A tryptophan sits right beside the first cysteine of this target's active-site motif, Cys-Pro-Asp-Cys, and offers a binder a broad, flat, greasy surface. The target is a putative thioredoxin, TrxA, from Helicobacter, a member of a family that uses such a cysteine pair to reduce disulfide bonds in other proteins. The binder is a 74-residue minibinder made of helices. Structures and outcomes alike are computed, not measured: every verdict on binding below is a model's estimate of the interface, and whether any of these designs really binds is unknown.

Target sequence: MQNITEKEYGQVTKEGLVVVEFGASWCPDCVRIEPIMQALSKEYEGKVKFYKVNFDDAESLKETLNIRRIPTLLFFKNGVEVGERLIEPGNRLVIENAIKALF

Starting binder sequence: DRKEAAKKAAEKFYEFYKKNGRLSEEQARELIRYLKELGLKDRDDEYAFYRIVYEEYGKKAIEEAYDKVKDYFQ

Structure prediction before any mutation:
Amino acid sequence: MQNITEKEYGQVTKEGLVVVEFGASWCPDCVRIEPIMQALSKEYEGKVKFYKVNFDDAESLKETLNIRRIPTLLFFKNGVEVGERLIEPGNRLVIENAIKALF
Amino acid sequence: DRKEAAKKAAEKFYEFYKKNGRLSEEQARELIRYLKELGLKDRDDEYAFYRIVYEEYGKKAIEEAYDKVKDYFQ
Repeated sequence: MQNITEKEYGQVTKEGLVVVEFGASWCPDCVRIEPIMQALSKEYEGKVKFYKVNFDDAESLKETLNIRRIPTLLFFKNGVEVGERLIEPGNRLVIENAIKALF
Repeated sequence: DRKEAAKKAAEKFYEFYKKNGRLSEEQARELIRYLKELGLKDRDDEYAFYRIVYEEYGKKAIEEAYDKVKDYFQ
């Protein structure tokens, strides 16, 4: 998964099917879903773009988006946030179902 | 403040952790009591604690800290 800054957020979410994860290296729950996210990003390569924003380096963005807990996953379709955010998701089924809903 | 309290908590955690790479159940209970005494209780407090443990003591330390305190923070 590609790491992005808060300055890149608007550009990378502008078009297509996009998943953005807010997380941090010190976050154990983020580490626990990392294998799941890597597998899904590979499975959907070419169909869905996956990005990761560092929670500690995105003060303005997380305040604007009201991101208070991590990991938090946001889903975009052609520049529009769609569906429900996933807050602290712990299993592949929940995450993959949200990705499938983008299609 | 939260940052100073989280730092004290991280130092107490490491005092127990450094010898064997883990805390006994008694040490974990003492750490939890200390977290309560410091007033660390919400998710922001939990994140401040994890951040310091990771930054100061590394990834293996944060795994042990998480396993011992996660149920306290909810």

The tryptophan is W26 of the target. Around it lie S25, P28 and V31, with acidic residues (D29, D56, E88) and basic ones (R32, R69) close by. The binder meets this patch with its helices 3 and 4. Each step below tries one or more mutations on the parent sequence, meaning the best design so far.

Step 1 asks what happens with Y54L + Y66S. In the parent sequence, Y54 on helix 3 lies against the target's S25 and W26, while Y66 on helix 4 touches P28, D29 and R32 and hydrogen-bonds to D29. Can the binder do without both rings?

Result: the pair is predicted to destabilize the complex, so the parent sequence stays as it was. L54 still reaches S25 and W26, but S66 keeps only P28. The binder's I62 picks up a contact with W26. A likely reason is the loss of aromatic surface and of the hydrogen bond, though this step cannot divide the blame between the two mutations.

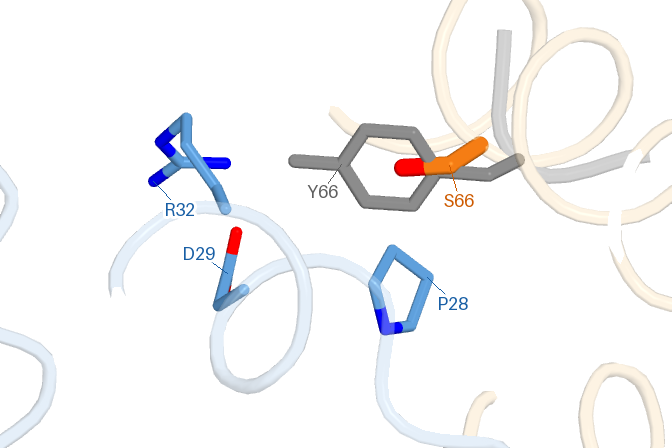
Close-up of Y66S with target residues P28, D29 and R32; the old side chain is gray, the new one orange and the target blue. These views use one predicted model apiece and draw its polar contacts as dashes; the description keeps to bonds found in a majority of the models.

Step 2 turns to charge with R51I. The binder's R51, on helix 3, rests on the target's W26 and forms a salt bridge with D56. Would a purely greasy side chain serve as well here?

Result: a predicted loss, and R51 stays. I51 still touches W26 but has nothing to offer D56. I62 gains W26, while Y66 lets go of R32. The probable cause is simple: isoleucine carries no charge to pair with the aspartate.

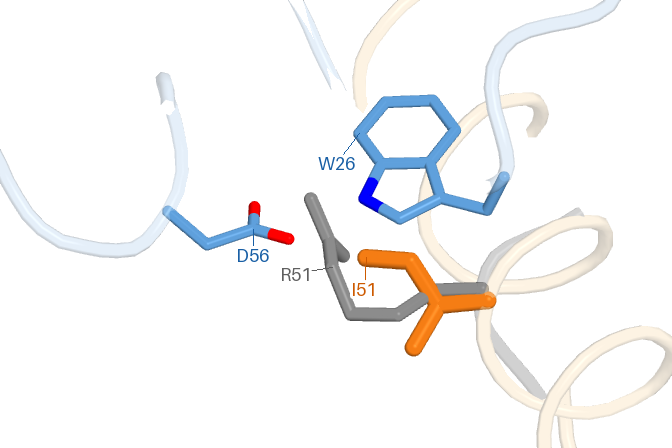
Close-up of R51I with target residues W26 and D56.

Step 3 tries Y66S by itself. As before, Y66 covers the target's P28, D29 and R32 and hydrogen-bonds to D29. What does the small serine do when Y54 is left in place?

Result: this mutation is predicted to stabilize the complex, and S66 joins the parent sequence. Serine touches only P28, and the binder's K59 gains a salt bridge with the target's E34. The contacts do not fully explain the gain, since the position itself gives up more than it keeps. The comparison with step 1 is informative, however: adding Y54L to Y66S turns a predicted gain into a loss, which points to leucine as a poor substitute at position 54.

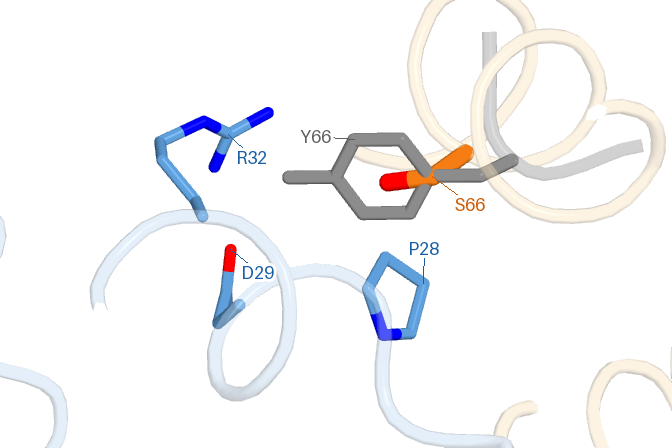
Close-up of Y66S alone, with target residues P28, D29 and R32.

Step 4 moves to a loop with K41R. K41 has no lasting contact with the target. Does exchanging one positive side chain for another matter out here?

Result: no real change is predicted, and the mutation is not carried forward. R41 finds no lasting contact either. With the charge preserved and no partner within reach, there is little reason to expect a difference.

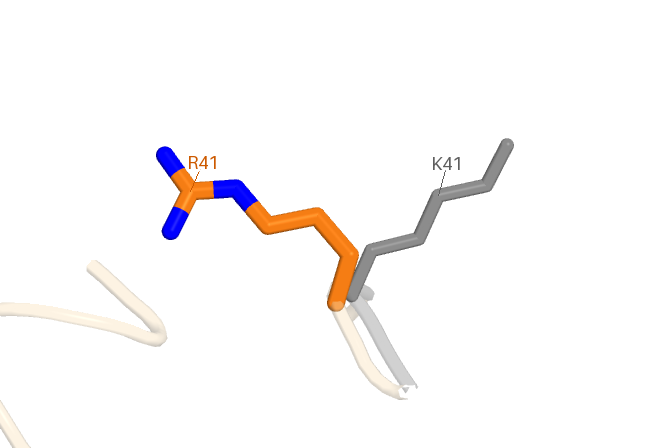
Close-up of K41R, where no target residue is near enough to be drawn.

Step 5 puts an acid near the tryptophan with Y47D. The binder's Y47, on helix 3, packs against the target's W26, F55 and I70, and its side chain hydrogen-bonds to the backbone of I70. Can a short, charged residue stand in for that large ring?

Result: the complex is expected to fare about the same, so Y47 remains in the parent sequence. D47 touches only W26. Nearby, the binder's R43 settles against the target's R69, and Y50 loses W26. On contacts alone one might expect a penalty, and they do not explain why none is predicted.

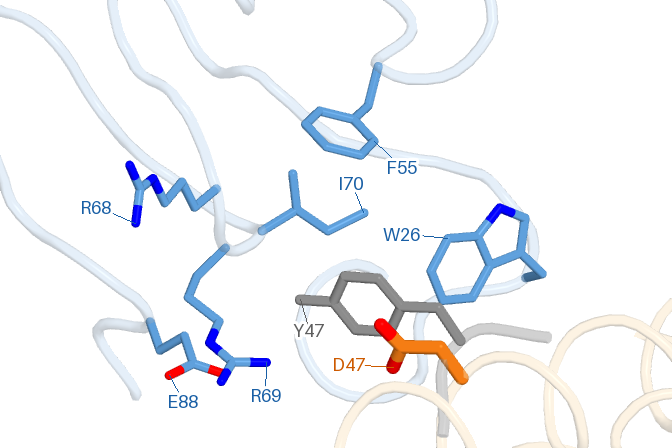
Close-up of Y47D with target residues W26, F55, R68, R69, I70 and E88.

Step 6 tests the backbone with Y54P. Y54 lies against the target's S25 and W26 from within helix 3. What if proline takes its place?

Result: the mutation is predicted to destabilize the complex severely, and it is dropped. P54 still meets W26 but loses S25. Proline is a poor fit inside a helix because its backbone nitrogen has no hydrogen to give to the helix's bonding pattern, so the damage probably reaches beyond one lost contact.

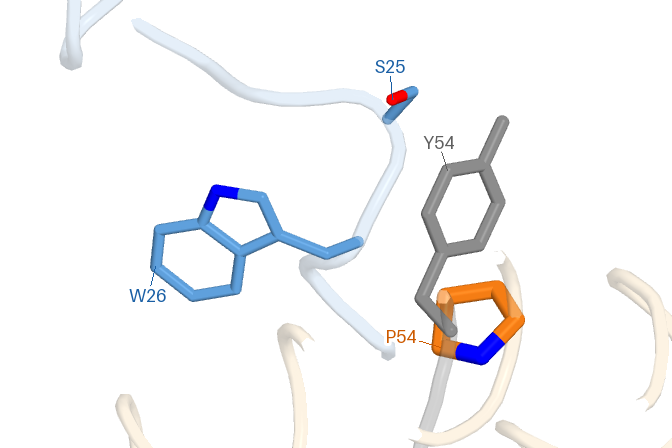
Close-up of Y54P with target residues S25 and W26.

Step 7 combines R51H + Y54F + K59R. R51 touches the target's W26 and bridges to D56; Y54 covers S25 and W26; K59, on helix 4, touches V31 and bridges to E34. Do these fairly conservative exchanges preserve the interface?

Result: a large predicted loss, leaving the parent sequence unchanged. F54 keeps both of its contacts. H51 keeps W26 but not D56, and R59 keeps V31 but not E34. Two missing salt bridges are the likeliest explanation, and histidine is both shorter than arginine and often uncharged. The three effects cannot be separated here.

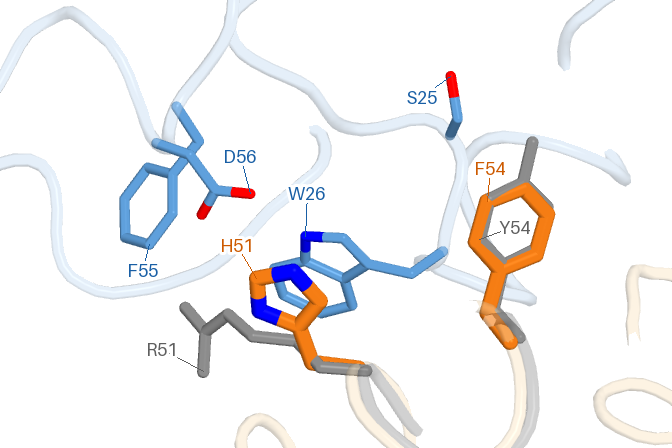
Close-up of R51H and Y54F with target residues S25, W26, F55 and D56.

Step 8 pairs Y54F + E63M. Y54 makes its usual contacts with the target's S25 and W26, while E63, on helix 4, only grazes V31. Is there something to be had from making both positions greasier?

Result: the pair is expected to help, and both mutations enter the parent sequence. F54 touches the same two residues as the tyrosine did. M63 now packs against P28, V31 and R32. The new methionine contacts suggest where the gain comes from, since a long, flexible, uncharged side chain suits a greasy spot, but neither mutation was tried alone.

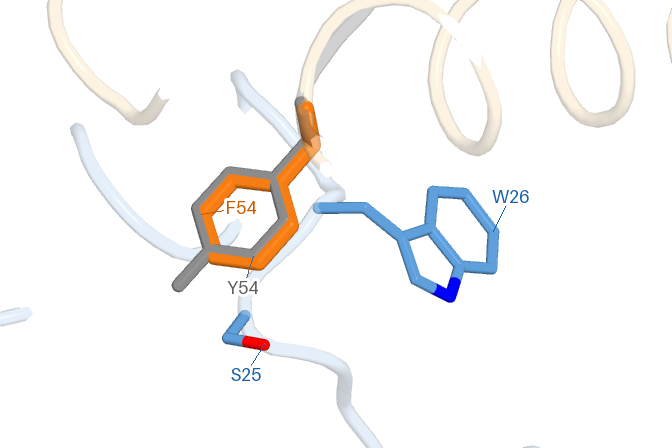
Close-up of Y54F with target residues S25 and W26.

Step 9 makes the center more polar with Y47S + I62K. Y47 packs on the target's W26 and I70 and hydrogen-bonds to the backbone of I70. I62, on helix 4, nestles against W26 and P28. Can the interface absorb a small polar residue and a charged one?

Result: the complex is predicted to be destabilized by a wide margin, and neither mutation is kept. The model no longer places these side chains reliably, so no new contacts can be read. Setting a lysine's charge against a greasy surface is a plausible cause, though the share owed to Y47S is unknown.

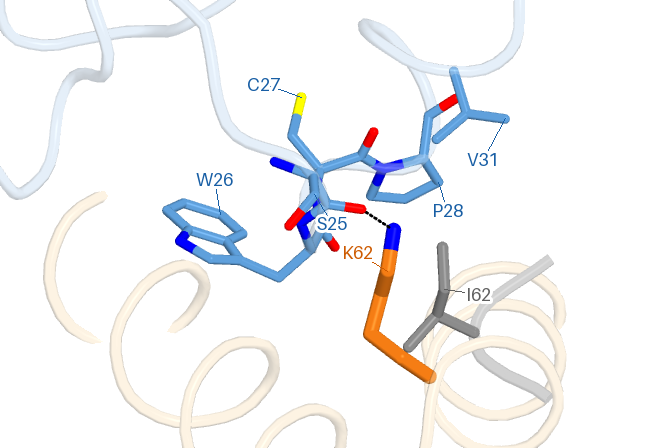
Close-up of I62K with target residues S25, W26, C27, P28 and V31.

Step 10 examines two neighbors on helix 4 with M63E + D67E. M63 covers the target's P28, V31 and R32, and D67 forms a salt bridge with R32. Does a glutamate work at each position?

Result: expect a heavy loss, according to the prediction; the parent sequence holds. Neither glutamate keeps a lasting contact, and the binder's S66 also loses its hydrogen bond to R32. M63E gives up greasy surface, and the longer acid at 67 apparently does not preserve the bridge, but the two mutations came together.

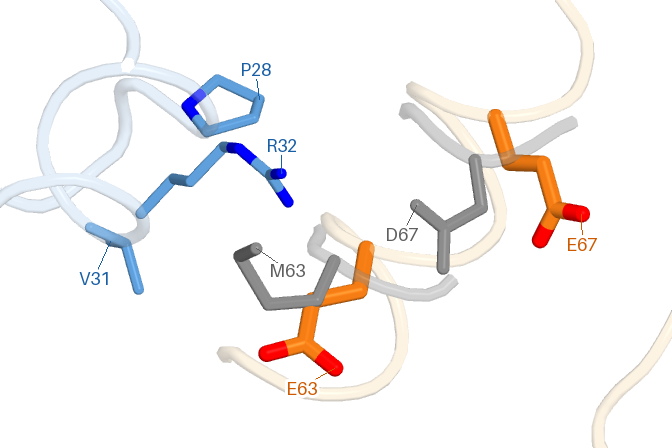
Close-up of M63E and D67E with target residues P28, V31 and R32.

Step 11 brings in larger rings with R43W + M63Y. The binder's R43, on helix 3, bridges to the target's E88 while sitting near the like-charged R69. M63 covers P28, V31 and R32. Might aromatic bulk grip better?

Result: a severe predicted loss, so both mutations are set aside. W43 lies against R68 and R69, and the binder's E46 and Y47 gain contacts with R69. Yet Y63 retains only V31, and the binder's S66, D67 and K70 all drop away from R32. The lost charge pairs and methionine contacts seem to outweigh what is gained around R69.

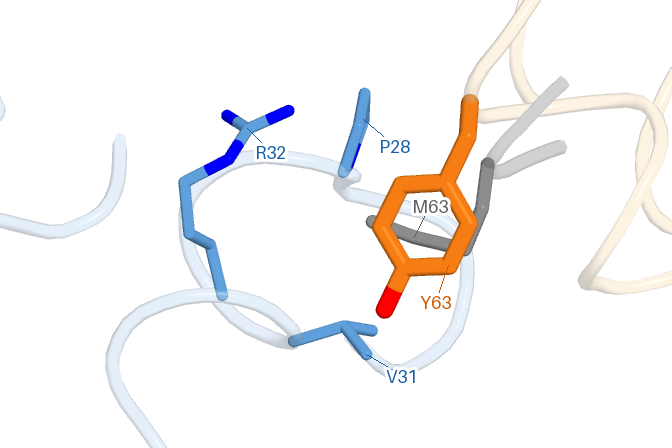
Close-up of M63Y with target residues P28, V31 and R32.

Step 12 joins Y47D + K59V + K70R. Y47 touches the target's W26 and I70 and hydrogen-bonds to the latter's backbone. K59 packs on V31 and bridges to E34. K70, on helix 4, bridges to D29 near the like-charged R32. What comes of changing all three?

Result: the trio is predicted to stabilize the complex, and all three mutations are carried forward. D47 keeps W26 and forms a salt bridge with R69. V59 keeps V31 but gives up E34, while R70 keeps D29 and now also packs on R32. The new charge pair at 47 is a reasonable contributor, but no single mutation can claim the gain.

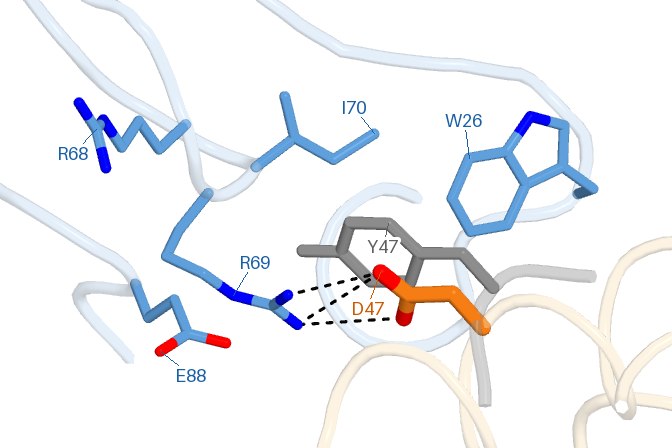
Close-up of Y47D with target residues W26, R68, R69, I70 and E88.

Step 13 restores three starting residues with F54Y + M63E + R70K. In the parent sequence, F54 touches the target's S25 and W26, M63 covers P28, V31 and R32, and R70 bridges to D29 and packs on R32. Are the original side chains still acceptable in this new setting?

Result: together they are expected to hurt badly, and the parent sequence keeps F54, M63 and R70. The model gives no dependable placement for the three, so their contacts cannot be compared. Losing the greasy methionine is a likely factor, but the step does not isolate it.

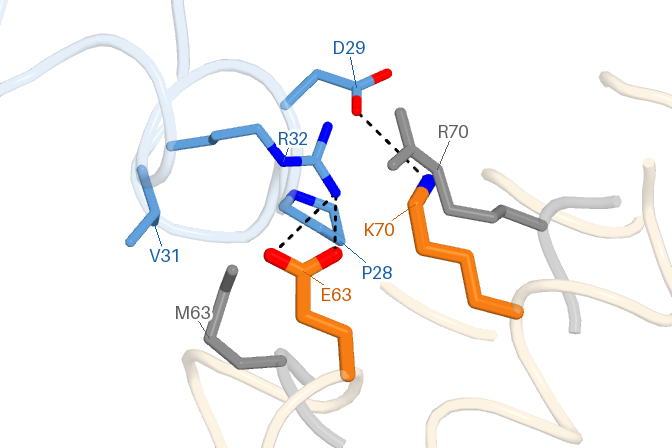
Close-up of M63E and R70K with target residues P28, D29, V31 and R32.

Step 14 asks about D47M alone. D47 touches the target's W26 and bridges to R69. Would a greasy side chain be a better neighbor for the tryptophan?

Result: a large predicted loss follows from this one mutation, and D47 stays. M47 still packs on W26, but the bridge to R69 is gone. Because methionine has no charge, the missing salt bridge is the natural suspect.

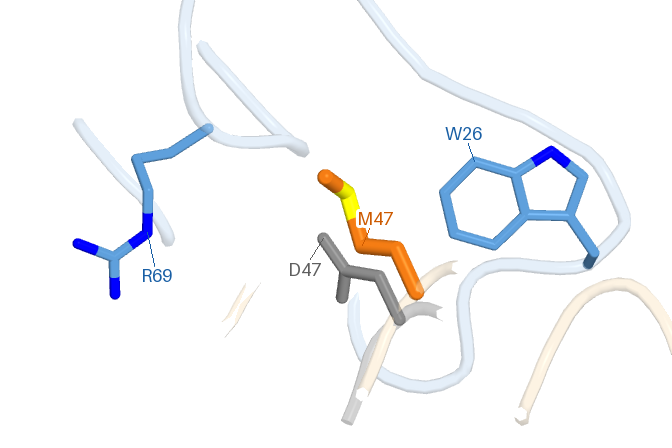
Close-up of D47M with target residues W26 and R69.

Step 15 goes to the end of the chain with Q74K. Q74 makes only fleeting contact with the target's D29. Could a positive charge turn that into something firmer?

Result: the prediction barely moves, and Q74 is retained. K74 meets D29 just as lightly as glutamine did. Opposite charges attract, but here the lysine does not settle into a lasting salt bridge.

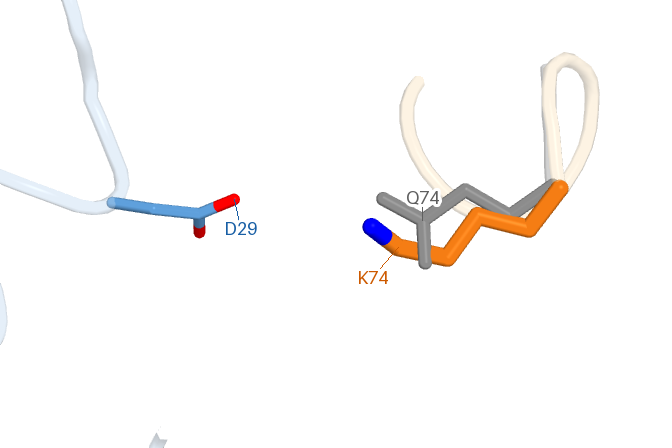
Close-up of Q74K with target residue D29.

Step 16 enlarges two greasy residues with I62Y + M63F. I62 packs on the target's W26 and P28, and M63 on P28, V31 and R32. Do rings fill this space better?

Result: the two are predicted to destabilize the complex strongly, and neither is adopted. Again the model finds no trustworthy position for them. Both new side chains are bulkier and more rigid than the old ones, so crowding is a fair guess, though not one the contacts can confirm.

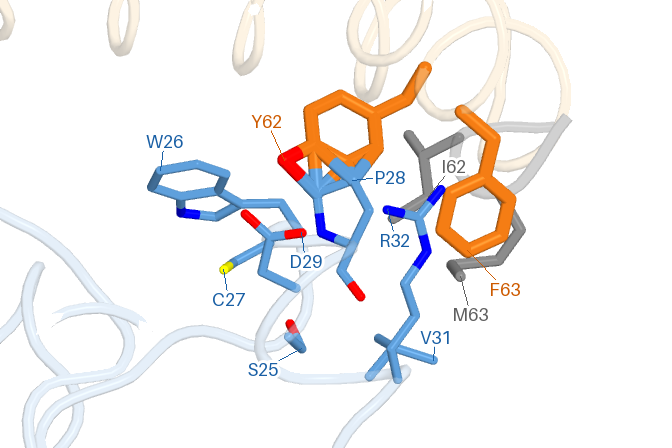
Close-up of I62Y and M63F with target residues S25, W26, C27, P28, D29, V31 and R32.

Step 17 combines R43E + F54W + R70Y. R43 bridges to the target's E88 and packs on R69, F54 touches S25 and W26, and R70 bridges to D29 and packs on R32. Can the interface tolerate a reversed charge, a larger ring and a lost charge at once?

Result: the outlook is much worse, and the parent sequence stands. E43 now faces the like-charged E88, and Y70 makes no lasting contact. W54 keeps both S25 and W26. Repulsion at E88 and the lost bridge to D29 fit the outcome, but the contribution of each mutation remains open.

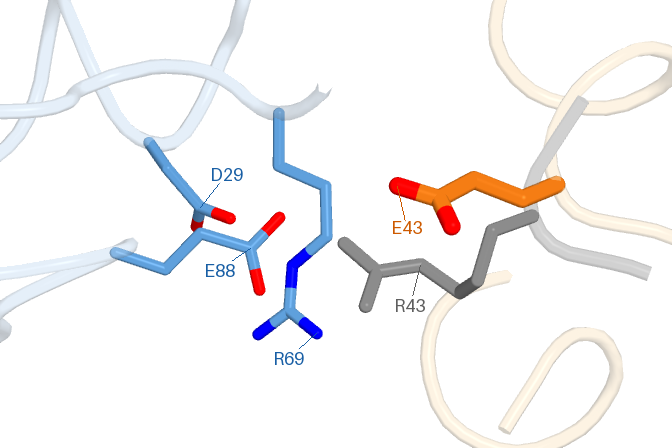
Close-up of R43E with target residues D29, R69 and E88.

The overall best is therefore the parent sequence from step 12, which carries Y47D, Y54F, K59V, E63M, Y66S and K70R. It is predicted to be far better than the starting design, with a confidently modelled interface.

Final binder sequence: DRKEAAKKAAEKFYEFYKKNGRLSEEQARELIRYLKELGLKDRDDEDAFYRIVFEEYGVKAIMEASDKVRDYFQ

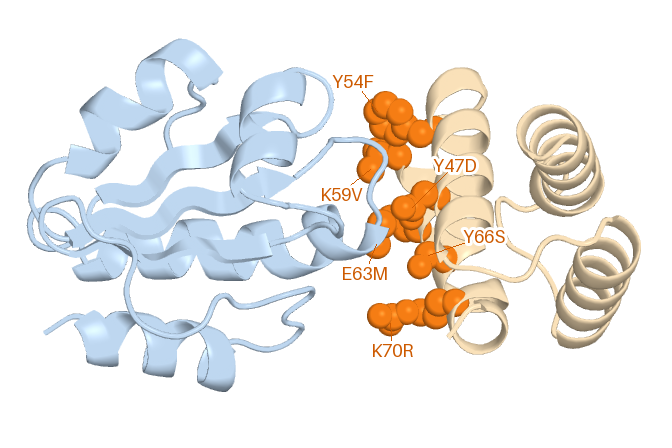
The whole final complex, with the target in pale blue, the binder in pale orange and the side chains that differ from the start as orange spheres.

What does this target want from a binder? The predictions favor a greasy center ringed by matched charges. Against the target's W26 and S25, position 54 wants a flat aromatic ring: phenylalanine and tyrosine both appear in good designs, leucine looks weaker, and proline is to be avoided within the helix. Tryptophan there remains unsettled, having been tried only alongside other mutations. Position 62 favors isoleucine against W26 and P28, and position 63 favors methionine against P28, V31 and R32. Lysine or tyrosine at 62, and glutamate, tyrosine or phenylalanine at 63, all appeared in designs that fared far worse, though always in company.

Around that center, charge should answer charge. Arginine at 51 suits D56, and its replacement by isoleucine alone is predicted to hurt. Aspartate at 47 suits R69 in the final setting, where methionine costs a great deal. With less certainty, the predictions also favor arginine at 43 for E88, aspartate at 67 for R32, and arginine at 70 for D29. Position 66 does better with small serine than with tyrosine, while valine at 59 is acceptable but unproven on its own. Positions 41 and 74 appear to matter little. The main things to avoid are placing charge against the greasy center, adding bulk at 62 and 63, and leaving the target's charged residues without a partner or facing their own kind.